Biochemist: The target is the protein-export chaperone SecB from Clostridium: MKNSVLQFANPTLTELKYKVNKNFNSEGPIKLKIRLETRVNKCNENNSAIVEVRLKVFSKKEFEEAPFYIHVSMQGEFRWENDIDNKVLEKLLKSNAPSIILSYLRPYVSTLTTGSGFDPLILPLLDLTENEVIYDESLK

The starting design is a 90-residue minibinder: MKAYKFKIENSDGEEYDVYVVVDSDDIEVKELRDLAAEHVEDEIPDGLSRFNVVIDGKPVRIKAVSSDKDKVEKALEELKKEEDIEEIEV

Folding the sequences together gives this model.
Amino acid sequence: MKNSVLQFANPTLTELKYKVNKNFNSEGPIKLKIRLETRVNKCNENNSAIVEVRLKVFSKKEFEEAPFYIHVSMQGEFRWENDIDNKVLEKLLKSNAPSIILSYLRPYVSTLTTGSGFDPLILPLLDLTENEVIYDESLK
Amino acid sequence: MKAYKFKIENSDGEEYDVYVVVDSDDIEVKELRDLAAEHVEDEIPDGLSRFNVVIDGKPVRIKAVSSDKDKVEKALEELKKEEDIEEIEV
């Protein structure tokens, strides 16, 4: 077994907002709306980055027509070795890093919905190869 | 890829502009306007953001969104190196 070129540490939940719509009573299938925002603060001096993923399942404005809203955010630290190709690093931070953080967010989403009497919400697997990221120097 | 300019009225009746660049023809203009306005209201004004939306399993990529015209214009210059962008004022 050999370590990945990208290492992960310190997963930290930074926001959790959840509210059930007690007036929701739709009988039909629910059109799921998921917003995913990825922010990166890269420090080349330390070969590290802080990556934050902000996940919203339904917005507060959509809540009136939705069974709930779930807004969760998590950040983590990623590290790499000096000899990494810069194009490979960009791809890892754009796709692999947010995918790893999203995997830690999945149990919050499923547990919150199950605990509220819904079938557990299993987020679809997302192809993040073309994920949009924003570089945010304020993220620490 | 399309770039939109929307006029948005906040809860105080003040009008402001929201600029958004989207990579999809599948989203309705009204829905895009609502997404963009809500995102700007949730963030500190004048910020630039990029995010993905998945609506009923279909991805919509928001390549840039801001109430700050200069930030979106800078993002547009970078994106135009990759493909044509149709600019739409609504």

How does it sit?

Structural biologist: All structures and binding outcomes here are computed predictions, not measurements. The binder's third strand pairs with a target strand, with backbone hydrogen bonds from Asn52 to target Leu36 and from Val54 to target Ile34. Its first helix faces target Lys33, Arg35, Lys56 and Lys61, while its fourth strand reaches target Glu130 and Glu132. Each variant is compared with the template, meaning the best design so far.

Biochemist: What does Asn52Pro, in the third strand, do to complex formation?

Structural biologist: Complex formation is predicted to be strongly disfavoured. Asn52 hydrogen-bonds to target Leu36 through its backbone and also bonds to target Asn131; with proline, no reliable pose emerges. Proline lacks a backbone NH and fits strands poorly, so it probably disrupts the pairing.

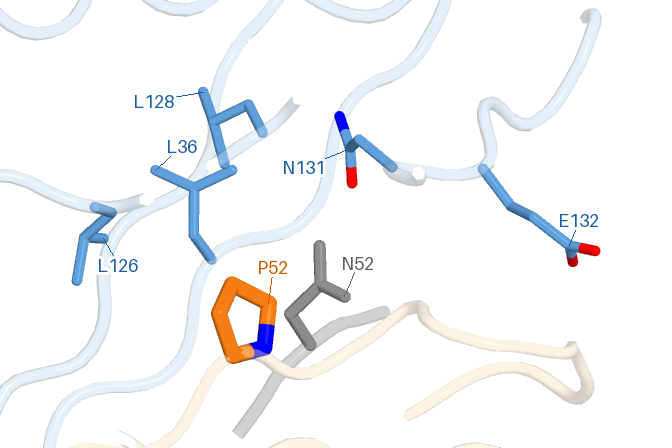
Asn52Pro near target Leu36 and Asn131, with the old side chain gray, the new one orange and target residues blue. Only one of the repeated predictions is pictured each time, with dashes for its possible hydrogen bonds; some don't hold up in repeat predictions, and the text doesn't count them.

Biochemist: Would Glu38Leu, in the first helix, make it bind any differently?

Structural biologist: Essentially no differently, by prediction. Leucine still rests against target Ser59 but gives up the hydrogen bond to it, the salt bridge to target Arg35 and the contact with target Lys61. Binder Glu43 gains a salt bridge to target Lys56. The glutamate seems dispensable, but the template stays.

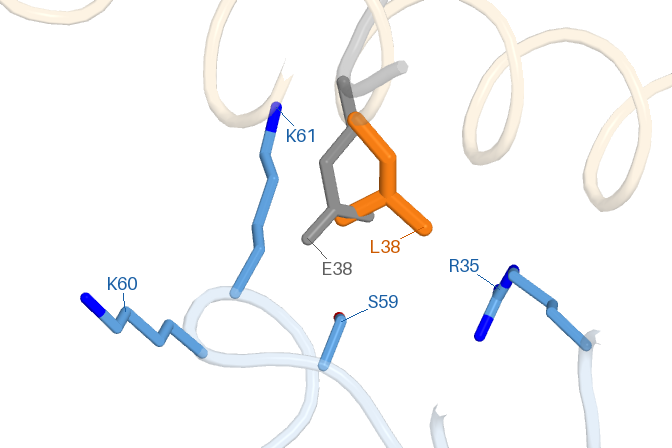
Glu38Leu beside target Arg35, Ser59 and Lys61.

Biochemist: Is the effect of Pro59Ile on affinity positive, negative or null?

Structural biologist: Positive in the model, and this becomes the template. The proline, in the fourth strand, has no steady target contact, and isoleucine only grazes target Asp127. Binder Glu43 replaces Asp42 as the partner of target Lys56, and binder Arg61 loses its salt bridge to target Glu130. These contacts hardly explain the gain; perhaps isoleucine simply suits a strand better.

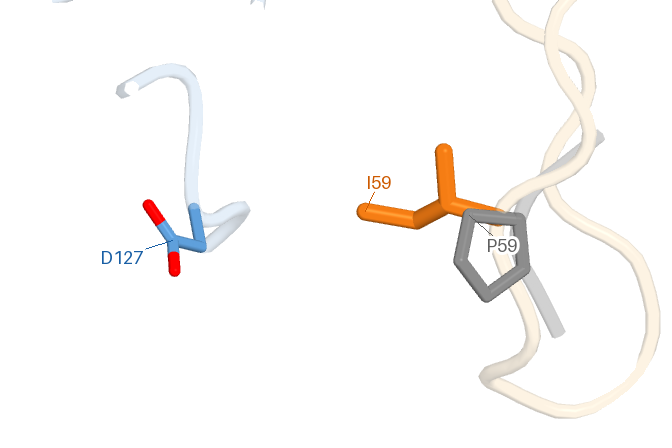
Pro59Ile near target Asp127.

Biochemist: Does Glu86Gln weaken the interaction?

Structural biologist: No, the predicted interaction is essentially unaffected. Neither side chain at this fifth-strand position holds a contact with the target. Binder Glu43 loses its bridge to target Lys56, apparently at little cost.

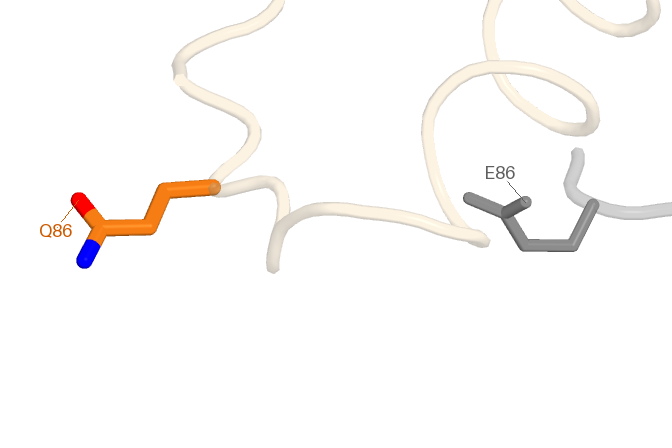
Glu86Gln, with the old binder laid onto the new pose and no target residue close enough to draw.

Biochemist: Weaker or stronger with Glu31Lys, in the first helix?

Structural biologist: Weaker, as modelled. Glu31 forms a salt bridge with target Lys33, whereas lysine finds no lasting partner, and binder Leu35 also comes off target Arg35. The likely cause is replacing an attractive charge with a repulsive one.

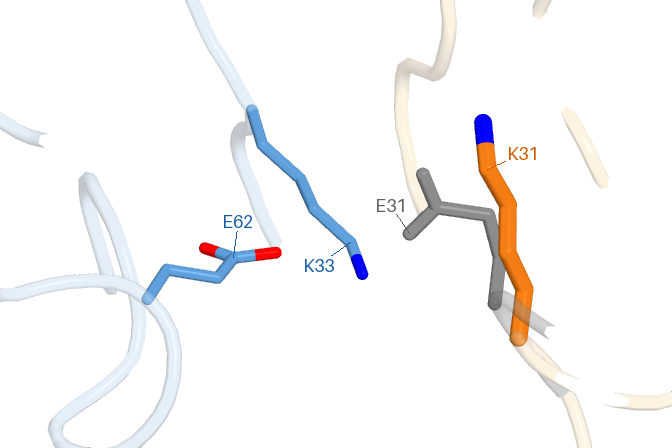
Glu31Lys near target Lys33 and Glu62.

Biochemist: Should Val54Ala count as a gain-of-binding variant?

Structural biologist: No, it is predicted to be neutral. Alanine loses valine's packing against target Ile34 and Leu126 but keeps the backbone hydrogen bond to Ile34, and binder Arg61 regains its bridge to target Glu130. The backbone may matter more here than the side chain. Valine stays.

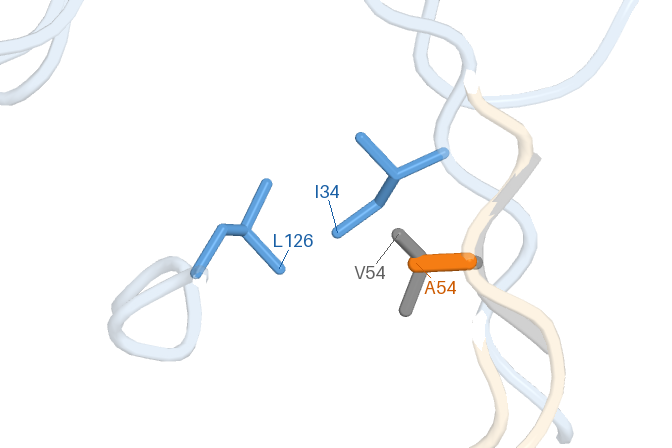
Val54Ala beside target Ile34 and Leu126.

Biochemist: How does Val53Phe, next door, affect complex formation?

Structural biologist: Complex formation is predicted to be strongly favoured, making this the new template. Valine only brushes target Ile34 and Arg35, while phenylalanine lies against target Lys33 and Arg35, though binder Leu35 loses its packing on that arginine. These long basic side chains offer hydrocarbon stems and positive tips, both good company for an aromatic ring, which plausibly explains the gain.

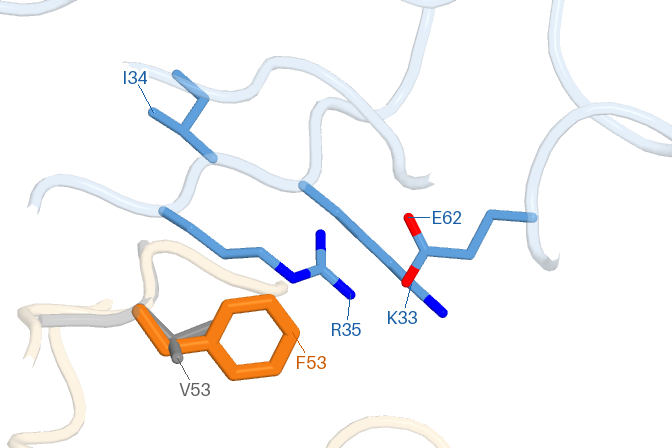
Val53Phe among target Lys33, Ile34 and Arg35.

Biochemist: Would Asn52Gln bind differently from that template?

Structural biologist: No, predicted binding is about the same. Glutamine preserves both the backbone bond to target Leu36 and the hydrogen bond to target Asn131, so a longer amide appears to do the same job. Asparagine stays.

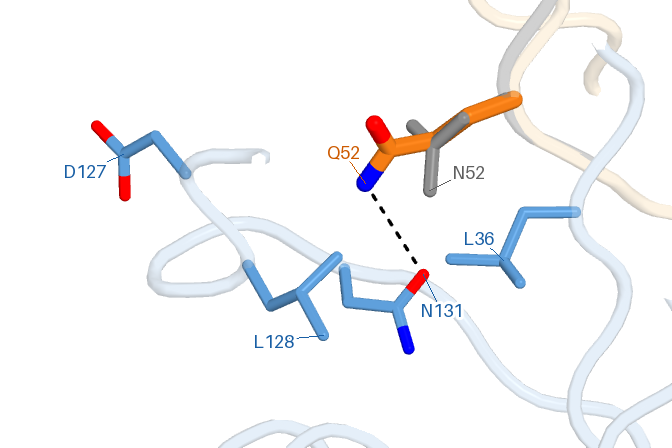
Asn52Gln near target Leu36 and Asn131.

Biochemist: And the effect of Asn52Asp on affinity?

Structural biologist: Strongly negative, in the prediction. The backbone bond to target Leu36 survives, but the bond to target Asn131 goes. New contacts from binder Ile55 and Asp56 to target Lys31, and from Asp56 to target Leu32, do not compensate. Aspartate has asparagine's shape without its donor group, and probably puts an unwelcome charge near the target's acidic stretch from Asp127 to Glu132.

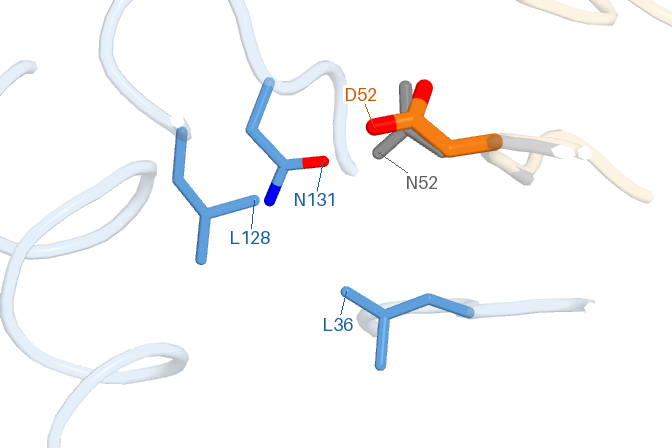
Asn52Asp near target Leu36, Leu128 and Asn131.

Biochemist: Does Arg50Met, in the same strand, weaken the interaction?

Structural biologist: Yes, it is predicted to. Methionine packs against target Glu132 and Ile134 as arginine does, but cannot make arginine's hydrogen bond to the backbone of target Val133. Binder Ala37 also leaves target Lys61. Packing alone seems insufficient without the charged, hydrogen-bonding tip.

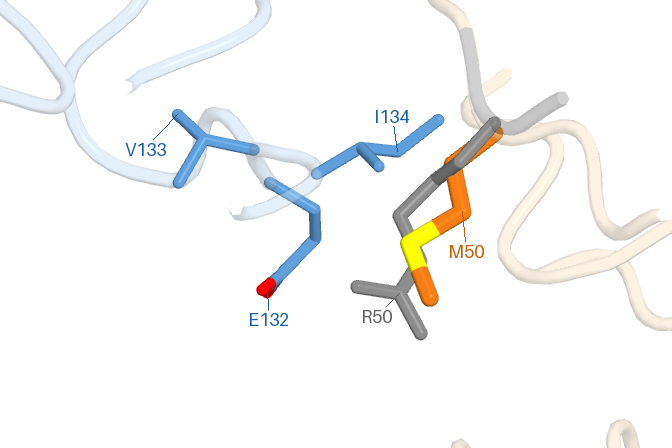
Arg50Met beside target Glu132, Val133 and Ile134.

Biochemist: Weaker or stronger with Arg61Gln, in the fourth strand?

Structural biologist: The prediction is weaker. Arginine only skims target Asp127 and Glu130. Glutamine adds a hydrogen bond to the Glu130 backbone, and binder Asp56 adds one to target Leu32, while binder Ala37 loses target Lys61. I infer that positive charge near those acids helps even without a steady salt bridge.

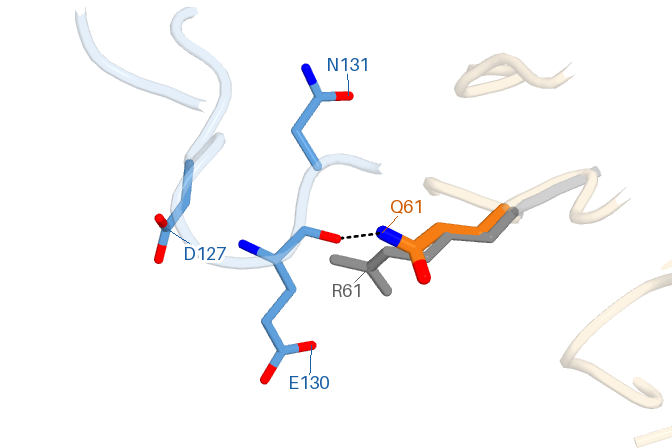
Arg61Gln near target Asp127, Glu130 and Asn131.

Biochemist: Is Glu31Arg a gain-of-binding variant?

Structural biologist: No, it is expected to lose binding. Glutamate pairs with target Lys33, despite lying near target Glu62; arginine instead sets a positive charge beside that lysine. As with Glu31Lys, the charge reversal looks responsible.

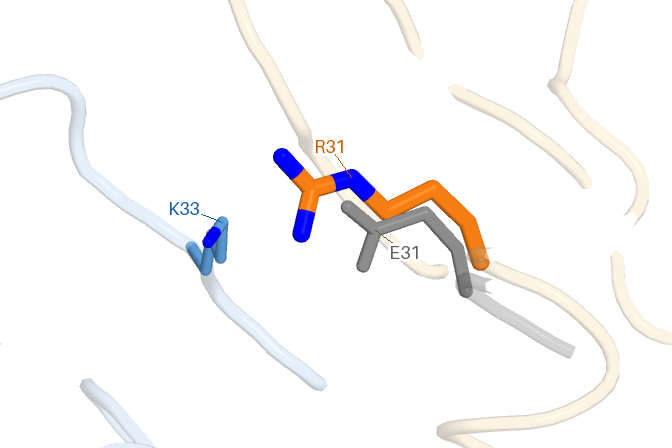
Glu31Arg beside target Lys33.

Biochemist: What happens to complex formation with Arg50Glu?

Structural biologist: It is predicted to be heavily disfavoured. Arginine packs on target Glu132 and Ile134 and bonds to target Val133, but the glutamate variant has no dependable pose. Like methionine, glutamate cannot donate that bond, and it presumably adds repulsion from Glu132.

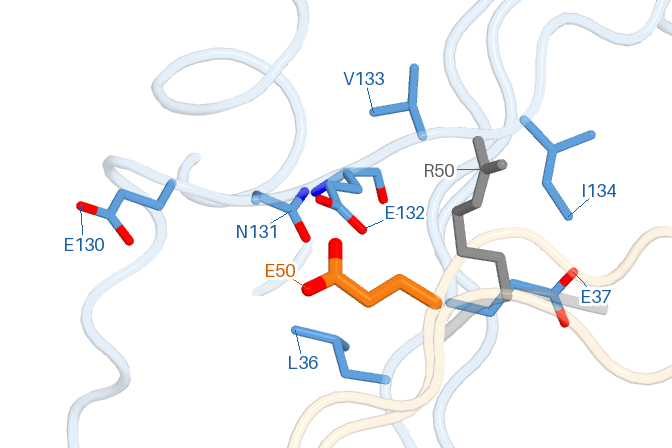
Arg50Glu, laid onto the template's pose, near target Glu37, Glu132, Val133 and Ile134.

Biochemist: Would Leu48Tyr, in the loop before the third strand, change binding?

Structural biologist: Yes, it is modelled to bind more weakly. Leucine's backbone hydrogen bond to target Arg39 gives way to tyrosine packing on target Ile134. Binder Leu35 and Arg61 pick up target Arg35 and Asp127 respectively, but binder Ala37 and Glu38 come off target Lys61 and Ser59. The larger ring may shift how the loop and helix sit.

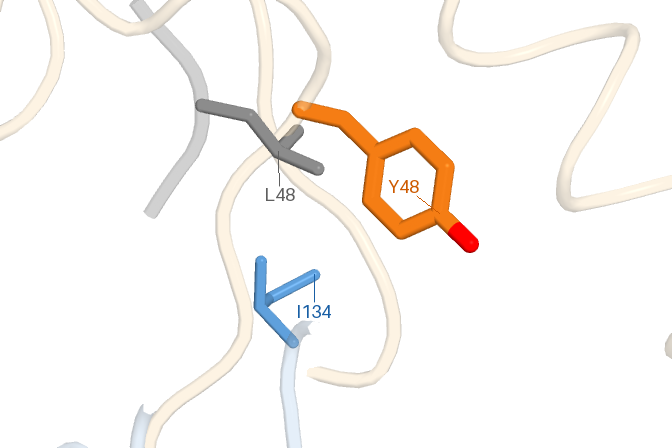
Leu48Tyr beside target Ile134.

Biochemist: Positive, negative or null for Asn52Lys?

Structural biologist: The computed effect is negative. Lysine keeps the backbone bond to target Leu36 and lies against target Leu128 and Asn131, but loses the hydrogen bond to Asn131. That comes despite new contacts from binder Leu35 to target Arg35 and from binder Asp56 to target Lys31 and Leu32. With neither charge serving, this position seems to want a neutral amide.

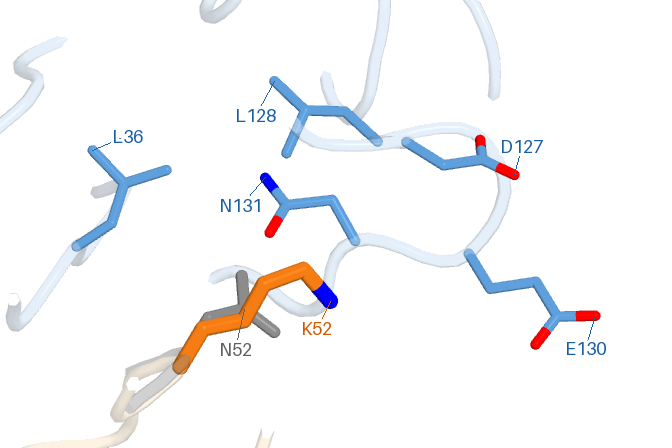
Asn52Lys near target Leu36, Leu128 and Asn131.

Biochemist: Does Phe53Lys weaken the interaction?

Structural biologist: Yes, the predicted weakening is large. The ring's packing on target Lys33 and Arg35 disappears, and lysine makes no stable contact. The pose shifts, taking binder Glu38 off target Ser59 and binder Arg50 off target Ile134. The basic pair that accommodates a ring probably repels another cation.

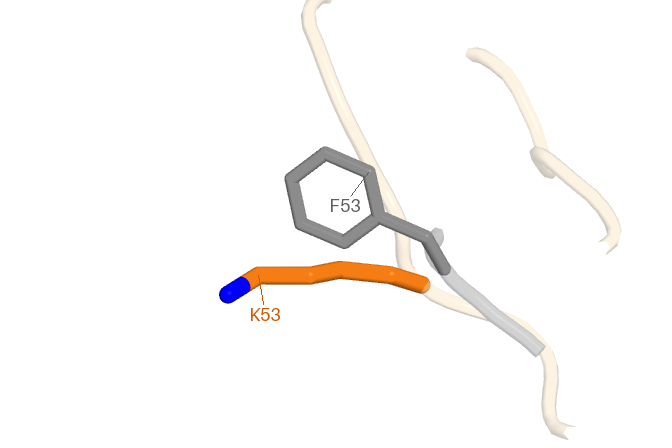
Phe53Lys, with the old binder laid onto the new pose and no target residue near enough to show.

Biochemist: Weaker or stronger with Arg61Glu?

Structural biologist: Much weaker, by prediction. Arginine sits lightly against target Asp127 and Glu130, and with glutamate the complex has no well-defined pose. Removing the charge hurts and reversing it hurts more, which supports an electrostatic reading.

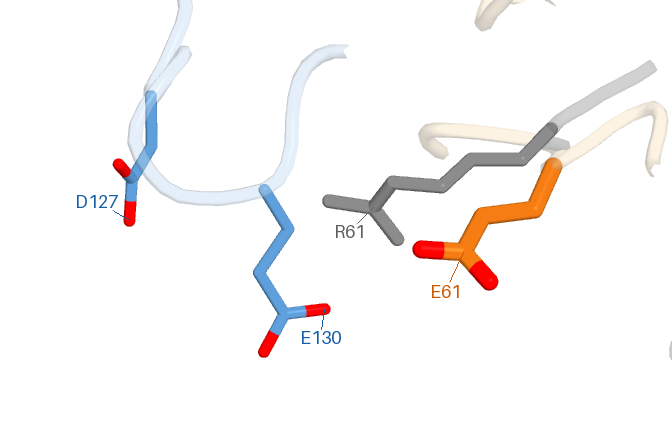
Arg61Glu near target Asp127 and Glu130.

Biochemist: Does Leu35Phe, in the first helix, gain binding?

Structural biologist: No, it shows a large predicted loss. Leucine has only glancing contact with target Arg35, whereas phenylalanine packs against it. Binder Ile55 and Asp56 also reach target Lys31, but binder Leu48 loses its backbone bond to target Arg39. The contacts don't readily explain so large a drop; a second ring may crowd the site where binder Phe53 already meets Arg35.

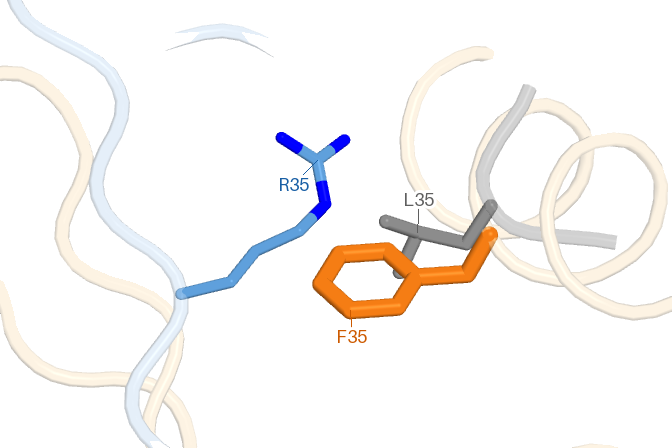
Leu35Phe beside target Arg35.

Biochemist: What does Glu38Ala do to complex formation?

Structural biologist: Complex formation is predicted to be favoured, and this becomes the template. Glutamate's salt bridge to target Arg35 and its packing on target Ser59 give way to faint contacts with Arg35, Ser59 and Lys61, so contacts alone don't account for the gain. Alanine favours helices and may let this one sit more comfortably. That would fit bulkier leucine bringing no gain, although on an earlier template.

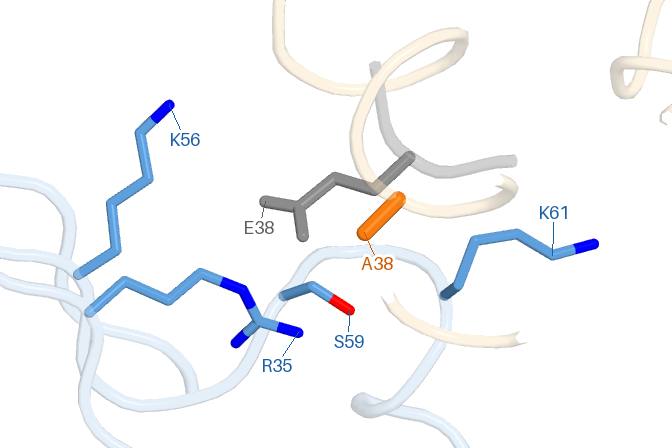
Glu38Ala near target Arg35, Ser59 and Lys61.

Biochemist: Which design is best overall?

Structural biologist: The one carrying Glu38Ala + Val53Phe + Pro59Ile, which is predicted to bind far better than the start, with a confidently modelled interface: MKAYKFKIENSDGEEYDVYVVVDSDDIEVKELRDLAAAHVEDEIPDGLSRFNFVIDGKIVRIKAVSSDKDKVEKALEELKKEEDIEEIEV

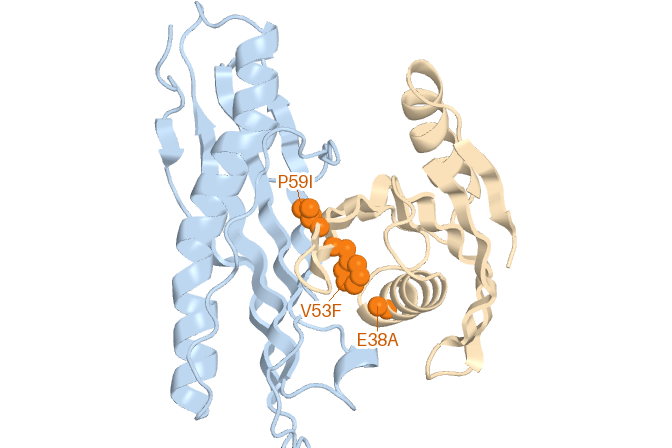
The final complex, with the target pale blue, the binder pale orange and the side chains that differ from the start as orange spheres.

Biochemist: So what does this target want from a binder?

Structural biologist: The predictions favour a strand paired with target Ile34 and Leu36 through binder positions 54 and 52. Position 52 does best with a neutral amide that bonds to target Asn131, and position 53 with an aromatic ring across target Lys33 and Arg35, while 54 tolerates alanine. Around that strand, they favour complementary charges: glutamate at binder 31 facing target Lys33, and arginines at binder 50 and 61 facing the target's acidic Asp127 to Glu132 stretch. Small alanine at binder 38 and isoleucine in place of proline at 59 also help, perhaps indirectly.

Within the binder, they argue against proline or a charge at 52, lysine at 53, positive charge at 31, losing the arginine at 50 or 61, and aromatic bulk at 35 or 48, even where a mutation adds contacts.